Editing a minibinder against an RloB family protein

The target is an RloB family protein from Lachnospiraceae, possibly a single domain of it: MKHAKSLISQADYYPKDGAQLWCVFDCDDNKDSELQAAISYSEKHGYKIAYSNPAFEYWYLLHFEKRNGYLKDSATVIDILKNKGYLENYGKSVDVFEELQEHQPEAIQYAKERVERLTRDQVAVICRDSNPVTTVYELVEFLNSKRT

The starting design is a 68-residue minibinder: QKRKKKFKIKIPDTDDEEELENILDEAEKEAEESEDDDDEKSVVLYLISLLRSARKGLGNLYIEPFFN

Co-folded model of the target and the binder:
């Protein structure tokens, strides 16, 4: 997630009965105070958060390898994806979904294991120090549960 | 730093699959027409594909892929 940003406060969102809002964002250059503000806002309004540190592309990487070591930024993760040939269509088209789907169970497992490790070590998930982490698997599992 | 367009996907609580597909088609067009770089577009389009794969039953679901 290089420079995409959204403004939660601009939306003035209040989830109605049955509505679910998911806010997807990265650690990127956000300060811990900004990350904490997002958590507080989501708790007040009942929003869900899908967070990635350093960036969303870490979720892509977990489809191809288990990775618990530090990852500096989005560009570093993208370089790994390209140099190891994990995503052959990255940058050619926007259809990475199909390449990822066959590996999704592994990505979910690796992401969960990392979150569980941070939790056991009493490290907050949504902060700068949690690198690397992603909770995108929670959104994915939620959406998968809606398939009938 | 440049202000980013807020991206939202609002899915009505309906069983009408054509309505849902139209909403997702418009979100996809909006994402592809944006001035965002390819990495940002990839994330948004991936999320739209996730939503398509979920089919009906989403209810009133909003996804904001980014915020500041």
């Amino acid at each position: 997630m290089k420079h995409a940003k959204s403004l939660i406060s601009q939306a003035d969102y209040y989830p109605k009965d049955g509505a679910q809002l998911w806010c997807v964002f990265d650690c990127d250059d956000n300060k811990d105070s900004e990350l904490q503000a997002a958590i507080s806002y989501s708790e007040k309004h009942g929003y869900k958060i899908a967070y990635s540190n350093p960036a969303f592309e870490y979720w892509y990487l977990l489809h191809f390898e288990k990775r618990n070591g530090y990852l500096k930024d989005s560009a570093t993760v993208i370089d790994i994806l390209k140099n190891k040939g994990y995503l052959e269509n990255y940058g050619k088209s926007v259809d990475v979904f199909e390449e990822l789907q066959e590996h999704q169970p592994e990505a979910i497992q690796y992401a969960k294991e990392r979150v569980e490790r941070l939790t056991r070590d009493q490290v907050a998930v949504i902060c700068r120090d949690s690198n690397p982490v992603t909770t995108v698997y929670e959104l994915v599992e939620f959406l998968n549960s809606k398939r009938t | 730093q440049k202000r980013k367009k807020k991206f939202k996907i609002k899915i009505p609580d309906t069983d009408d699959e054509e309505e849902l597909e139209n909403i997702l088609d418009e979100a996809e067009k909006e994402a592809e027409e944006s001035e965002d770089d390819d990495d940002e577009k990839s994330v948004v389009l991936y999320l739209i594909s996730l939503l398509r794969s979920a089919r009906k039953g989403l209810g009133n679901l909003y996804i904001e892929p980014f915020f500041n």

The site has two parts. The binder's second helix lies across a largely hydrophobic surface that includes the target's Phe56, Trp59, Tyr60, Phe97 and Leu143. After a loop, the binder's second strand pairs with the target's strand through backbone hydrogen bonds to Gln20, Trp22 and Val24. All structures and changes in binding described here come from computation, not measurement.

Round 1 is Y62L/E64Q, which ranks higher than the starting design for predicted binding. Both positions sit in the pairing strand and keep their backbone bonds. The binder's Leu62 touches the target's Tyr13 and Leu21, as the tyrosine did, and adds Gln10. Gln64 makes no new contact, but sheds a negative charge that may have been costly to shield from water. Either edit could be responsible, and both are carried forward.

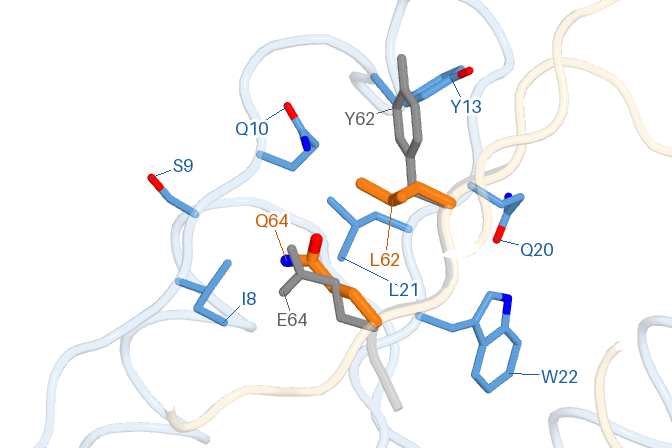
Y62L and E64Q near the target's Gln10, Tyr13, Leu21 and Trp22, with old side chains in gray, new ones in orange and target residues in blue. Here and below, any dashes link polar atoms that lie close in one sampled model; the description keeps to bonds found in a majority of the models.

Round 2 tries D38P/L62A, and its predicted effect on binding is essentially nil. Proline at binder position 38, in the helix, gives up the aspartate's contact with the target's Val94. Ala62 loses the target's Gln10 and Tyr13 but keeps Leu21 and the backbone bonds, suggesting that strand pairing matters more here than side-chain size. Neither edit is kept.

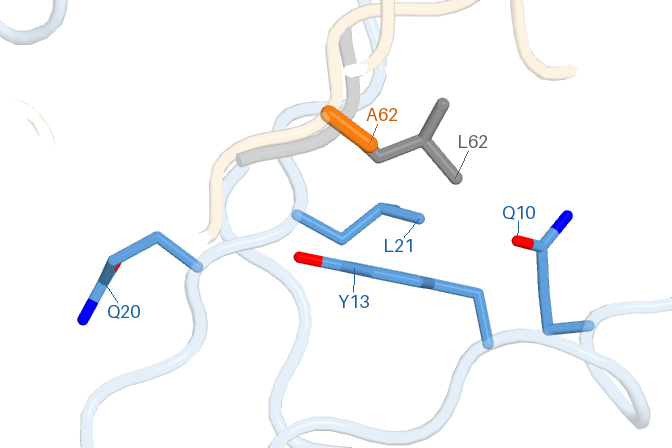
L62A beside the target's Gln10, Tyr13, Gln20 and Leu21.

Following K8N/P12M in round 3, the binder is predicted to bind more weakly. Both edits are in loops near its N-terminus. Asn8 loses the lysine's faint contact with the target's Gln10, while Met12 rests more fully against the target's Tyr13 than proline did. These small changes don't explain the decline, and the pair is dropped.

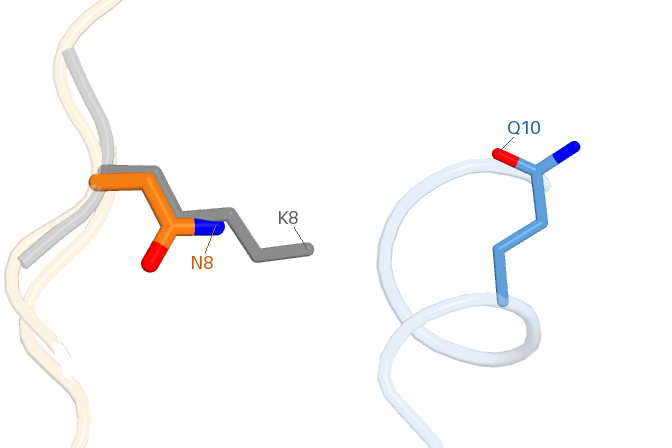
K8N near the target's Gln10.

When round 4 introduces V43I/S53L, modelled binding improves. Both edits are in the interface helix. The binder's Ile43 meets the target's Phe56, as valine did. Ser53 only grazed the target's Phe97 and Arg147, whereas leucine settles against both, plausibly because its nonpolar side chain suits an aromatic ring and the hydrocarbon stem of an arginine. The binder's Arg55 also gains a backbone bond to the target's Lys146. Credit can't be divided, but both edits join the best design so far.

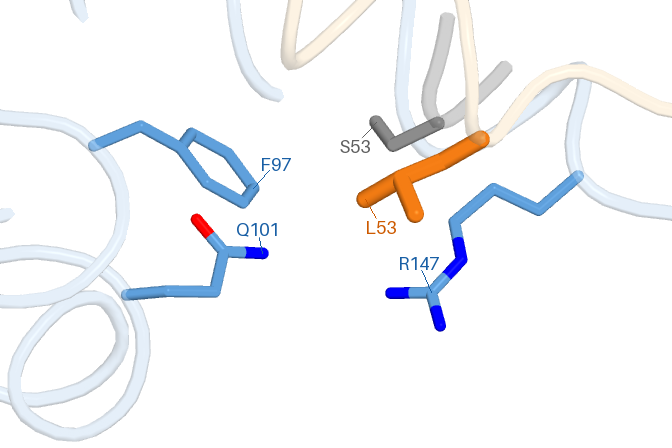
S53L among the target's Phe97, Gln101 and Arg147.

With L47F/L62Y in round 5, the binder is expected to bind about as tightly as the best design so far. In the helix, Leu47 just brushed the target's Leu139, while phenylalanine reaches both Leu139 and Phe56. The restored Tyr62 keeps its backbone bonds and the target's Leu21 but misses Tyr13. This hints that round 1 owed more to Gln64, though opposing effects could be cancelling here. Neither edit is kept.

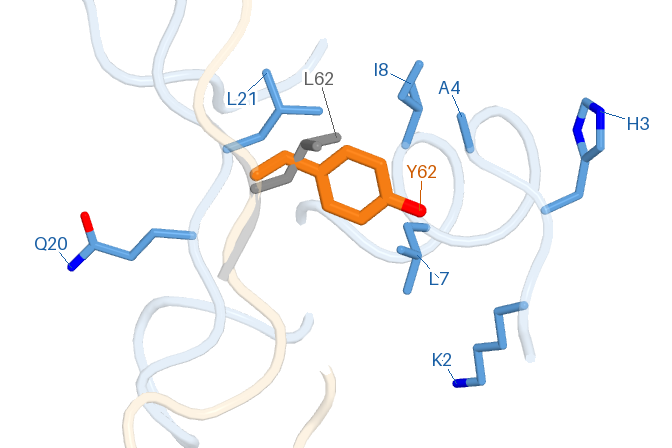
L62Y near the target's Leu7, Ile8, Gln20 and Leu21.

Should round 6's L53K/F67N be adopted, the prediction is a weaker hold on the target. Lys53 still lies against the target's Phe97 and Arg147, but brings a positive charge near that arginine. In the binder's tail, Phe67 was nestled among the target's Ala4, Phe25, Asn30, Glu34, Leu35 and Ala38; the small, polar asparagine leaves that pocket and only skims His3 and Leu7. Either edit could hurt, and both are discarded.

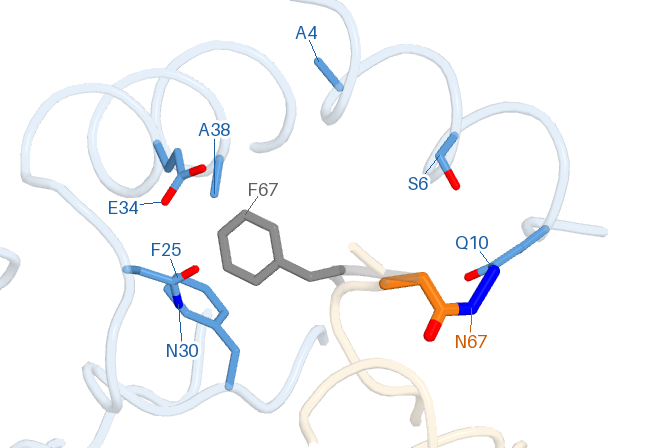
F67N with the target's Ala4, Phe25, Asn30, Glu34 and Ala38.

Round 7, R3H/Q64L, ranks below the best design so far for predicted binding. Near the binder's N-terminus, histidine loses Arg3's light contacts with the target's Lys2, Asp28 and Asp29. Leu64 keeps its backbone bonds and adds the target's Leu7 and Leu21, but the binder's neighboring Ile63 and Phe66 lose the target's Trp22 and Ala38, respectively. The cost may lie in those shifts or in removing a positive charge near two aspartates. The pair is dropped.

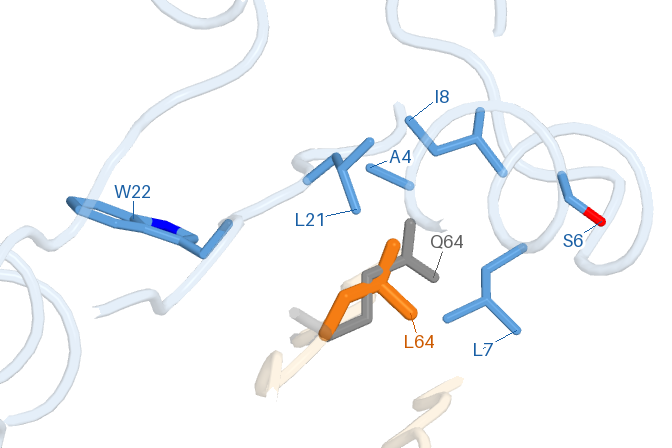
Q64L near the target's Leu7, Ile8, Leu21 and Trp22.

What L47F/L58F does to computed binding in round 8 is next to nothing. The binder's Phe47 reaches the target's Phe56, Leu139 and Leu143. In the connecting loop, Phe58 adds the target's Phe142 and Leu143 to the leucine's contact with Lys146. Meanwhile, the binder's Leu53 loses the target's Phe97 and its Gly57 loses a hydrogen bond to Lys146, so the larger rings may simply trade one contact for another. Neither is kept.

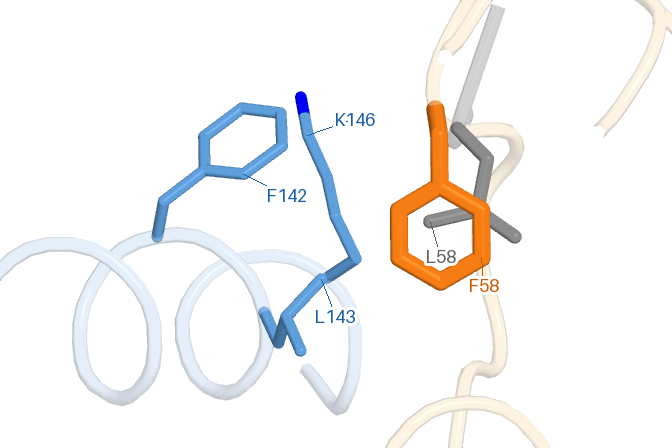
L58F beside the target's Phe142, Leu143 and Lys146.

After A54L/I63Y in round 9, predicted binding is far weaker. Just past the helix, Leu54 adds the target's Leu143 and Arg147 to the alanine's contact with Lys146. In the strand, Ile63 sat against the target's Trp22 and Leu139, whereas tyrosine finds no stable contact. The binder shifts on the target, and its loop loses hydrogen bonds to Lys146. One or both replacements are probably too bulky, and both are discarded.

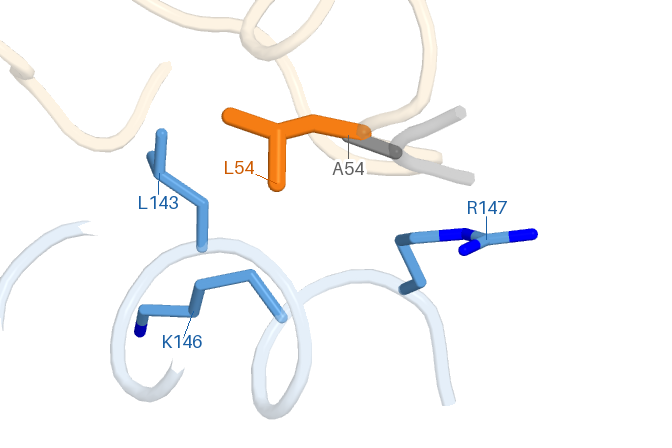
A54L beside the target's Leu143, Lys146 and Arg147.

When L51R/L53A is introduced in round 10, modelled binding weakens sharply. The binder's Leu51 rested on the target's Leu143, which the charged arginine scarcely reaches. Ala53 retains the target's Phe97 but loses Arg147. The binder again shifts, and its loop lets go of the target's Lys146. The two leucines plausibly seat this end of the helix, and both stay.

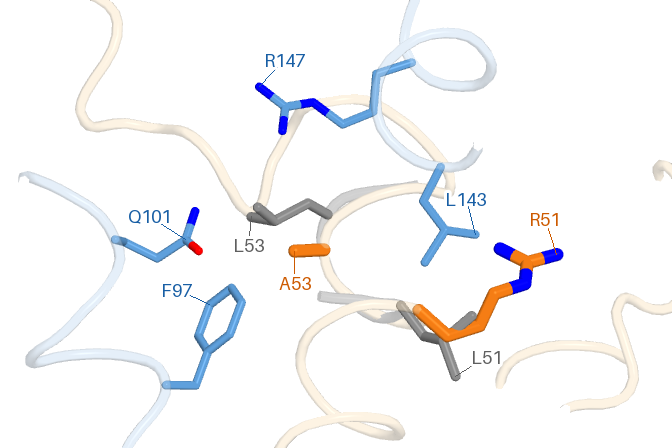
L51R and L53A near the target's Phe97, Gln101, Leu143 and Arg147.

With round 11's L50N/L61F, the binder is expected to bind much less tightly. Leu50 spanned the target's Phe97 and Leu143; asparagine keeps only Phe97 and puts a polar group on a greasy surface. At the start of the strand, Phe61 adds the target's Trp22 and Leu143 to the leucine's Gln20 and Phe142, but the binder's Ile63 loses Trp22, perhaps crowded out. Either edit could do the damage, and neither is kept.

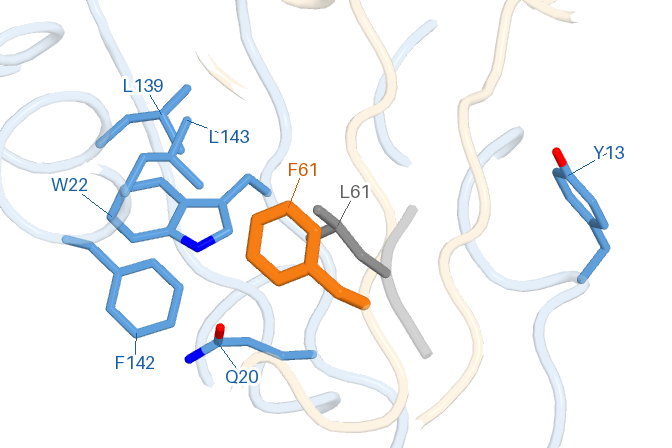
L61F among the target's Gln20, Trp22, Leu139, Phe142 and Leu143.

Should L47F/L61Q be adopted in round 12, the target is predicted to be held far more weakly. The binder's Phe47 again meets the target's Phe56 and Leu139, but Gln61 loses the leucine's contacts with the target's Gln20 and Phe142. The binder shifts, with its Phe7 and Ile9 now pairing with the target's strand. Since L47F appeared in two neutral rounds, the polar Gln61 is the likelier cause. Both edits are dropped.

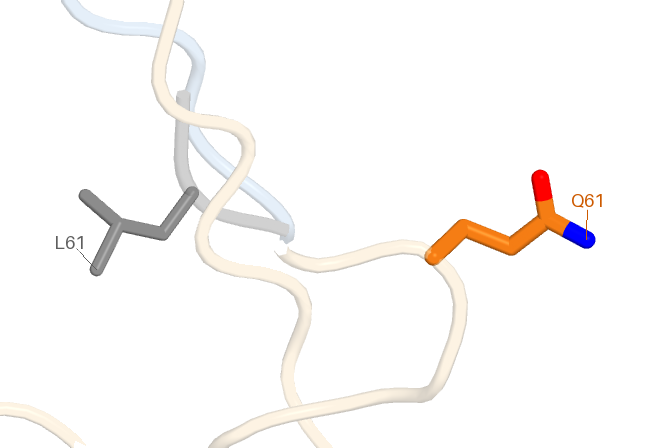
L61Q, with the old binder laid onto the new pose and no target residue close enough to be drawn.

Benchmarked against the best design so far, round 13's L50M/P65R ranks about equally for predicted binding. Met50, still hydrophobic, keeps the target's Phe97 and Leu143 and adds Val140. In the strand, Pro65 only grazed the target's Val24, while arginine lies against it and forms a salt bridge with Asp26. Losses elsewhere, including the contact between the binder's Tyr46 and the target's Tyr60, may offset these gains. Neither edit is kept.

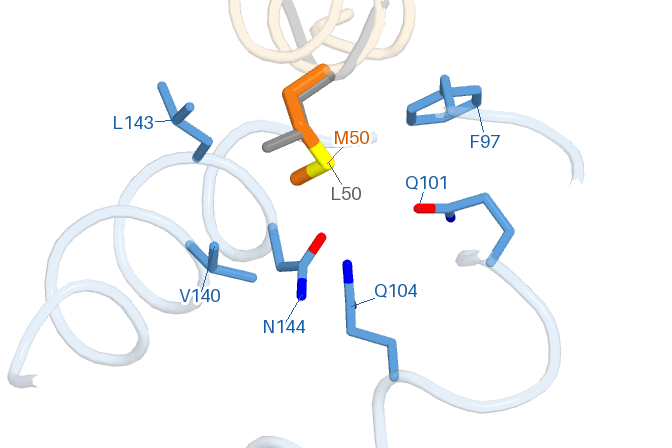
L50M among the target's Phe97, Val140 and Leu143.

In round 14, the effect of D38S/L45M on computed binding is negligible. Both helix positions face the target's Val94. The binder's Ser38 touches it more lightly than aspartate did, while Met45 touches it more fully than leucine did. Together with round 2, this suggests a tolerant edge of the site. The best design so far is unchanged.

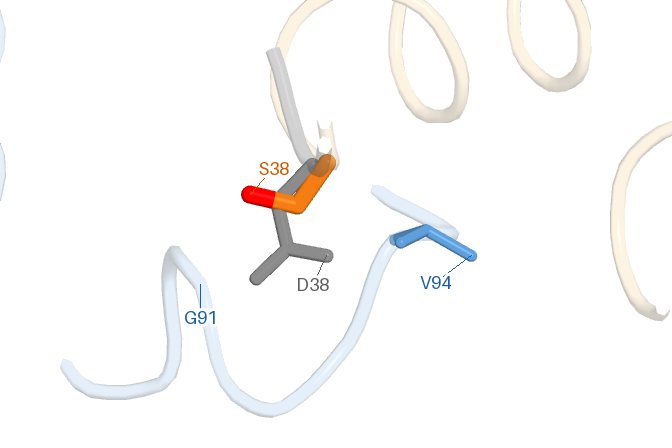
D38S near the target's Gly91 and Val94.

Following K10I/L53K in round 15, the binder is predicted to bind more weakly. Ile10, in the binder's first strand, keeps the lysine's contact with the target's Tyr13, and Lys53 keeps the leucine's contacts with the target's Phe97 and Arg147. Lys53 has now accompanied a decline with two different partners, which points to its charge being unwelcome beside the arginine, without proving it. The pair is dropped.

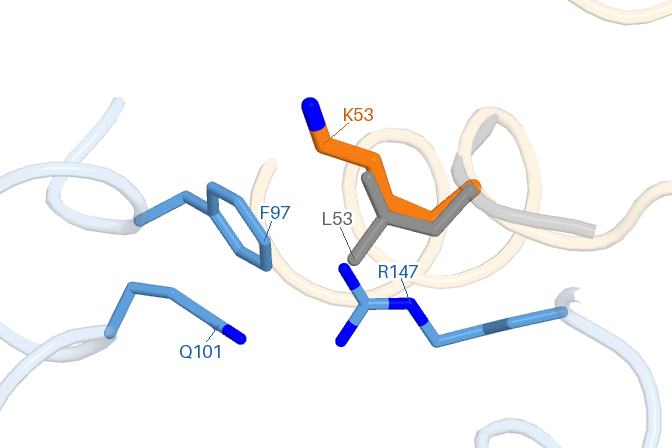
L53K among the target's Phe97, Gln101 and Arg147.

When L61I/Q64N is introduced in round 16, predicted binding falls steeply. The binder's Ile61 keeps the target's Phe142 but loses Gln20, while the shorter Asn64 retains its backbone bonds. The binder shifts, and its Ile63 loses the target's Trp22. Isoleucine is as hydrophobic as leucine but branches nearer the backbone, so shape may matter at position 61, though Asn64 could share the blame. Neither edit is kept.

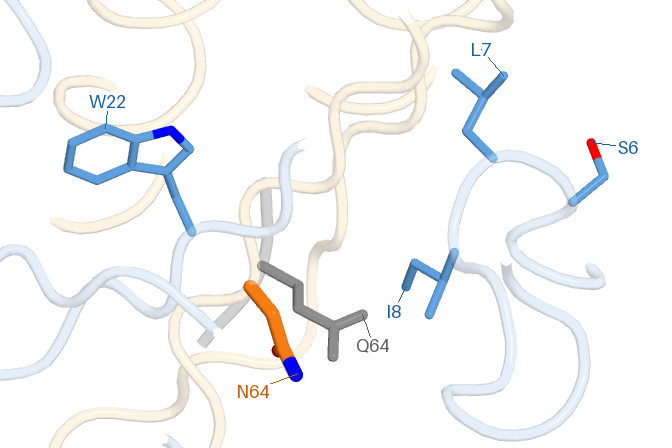
Q64N near the target's Ser6, Leu7, Ile8 and Trp22.

With I43E/L53S in round 17, the binder is expected to bind less tightly. Glu43 still touches the target's Phe56, but sets a charge against its nonpolar ring. Ser53 trades the leucine's contacts with the target's Phe97 and Arg147 for a hydrogen bond to that arginine. Both positions from round 4 turn polar at once, so their shares remain unresolved, and both edits are discarded.

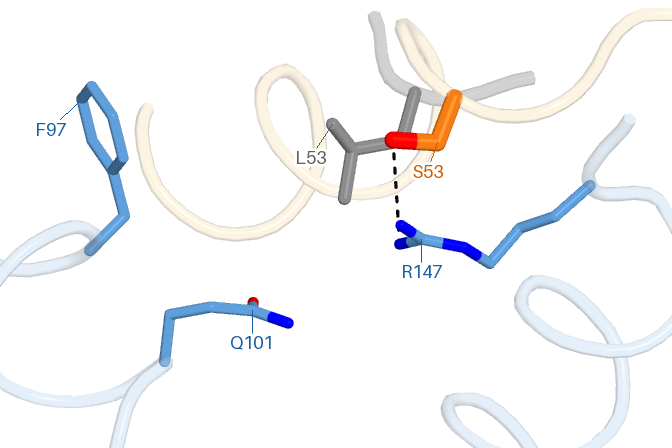
L53S among the target's Phe97, Gln101 and Arg147.

The overall best is the round 4 design, carrying V43I/S53L/Y62L/E64Q. It ranks far above the start for predicted binding, with a confidently modelled interface: QKRKKKFKIKIPDTDDEEELENILDEAEKEAEESEDDDDEKSIVLYLISLLRLARKGLGNLLIQPFFN

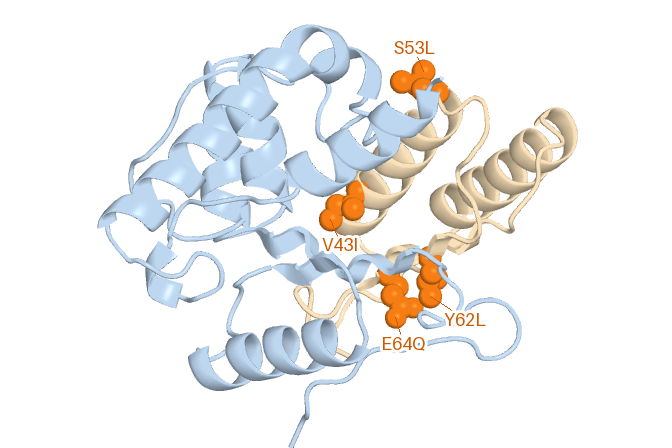
The final complex, with the target in pale blue, the binder in pale orange and side chains that differ from the start as orange spheres.

Because edits came in pairs, what this target wants at any one position is an inference. Along the binder's helix, the predictions favor a nonpolar face: isoleucine at 43 against the target's Phe56, leucine or methionine at 50 between its Phe97 and Leu143, leucine at 51 on Leu143, and leucine at 53 against Phe97 and Arg147. The binder's Tyr46, never edited, anchors this face in the model among the target's Phe56, Trp59, Tyr60, Phe97 and Leu100.

Along the binder's strand, the predictions favor intact backbone pairing with the target's Gln20, Trp22 and Val24. They favor leucine at 61, where every replacement accompanied a large decline, isoleucine at 63 and glutamine at 64, followed by Phe67 in its pocket. Binder positions 38, 45, 47, 58, 62 and 65 appear more forgiving, though extra contacts there bring no clear predicted gain by themselves. The changes to avoid are polar or charged side chains on the helix's nonpolar face or at 67, shortening position 53, and adding bulk at 54, 61 or 63.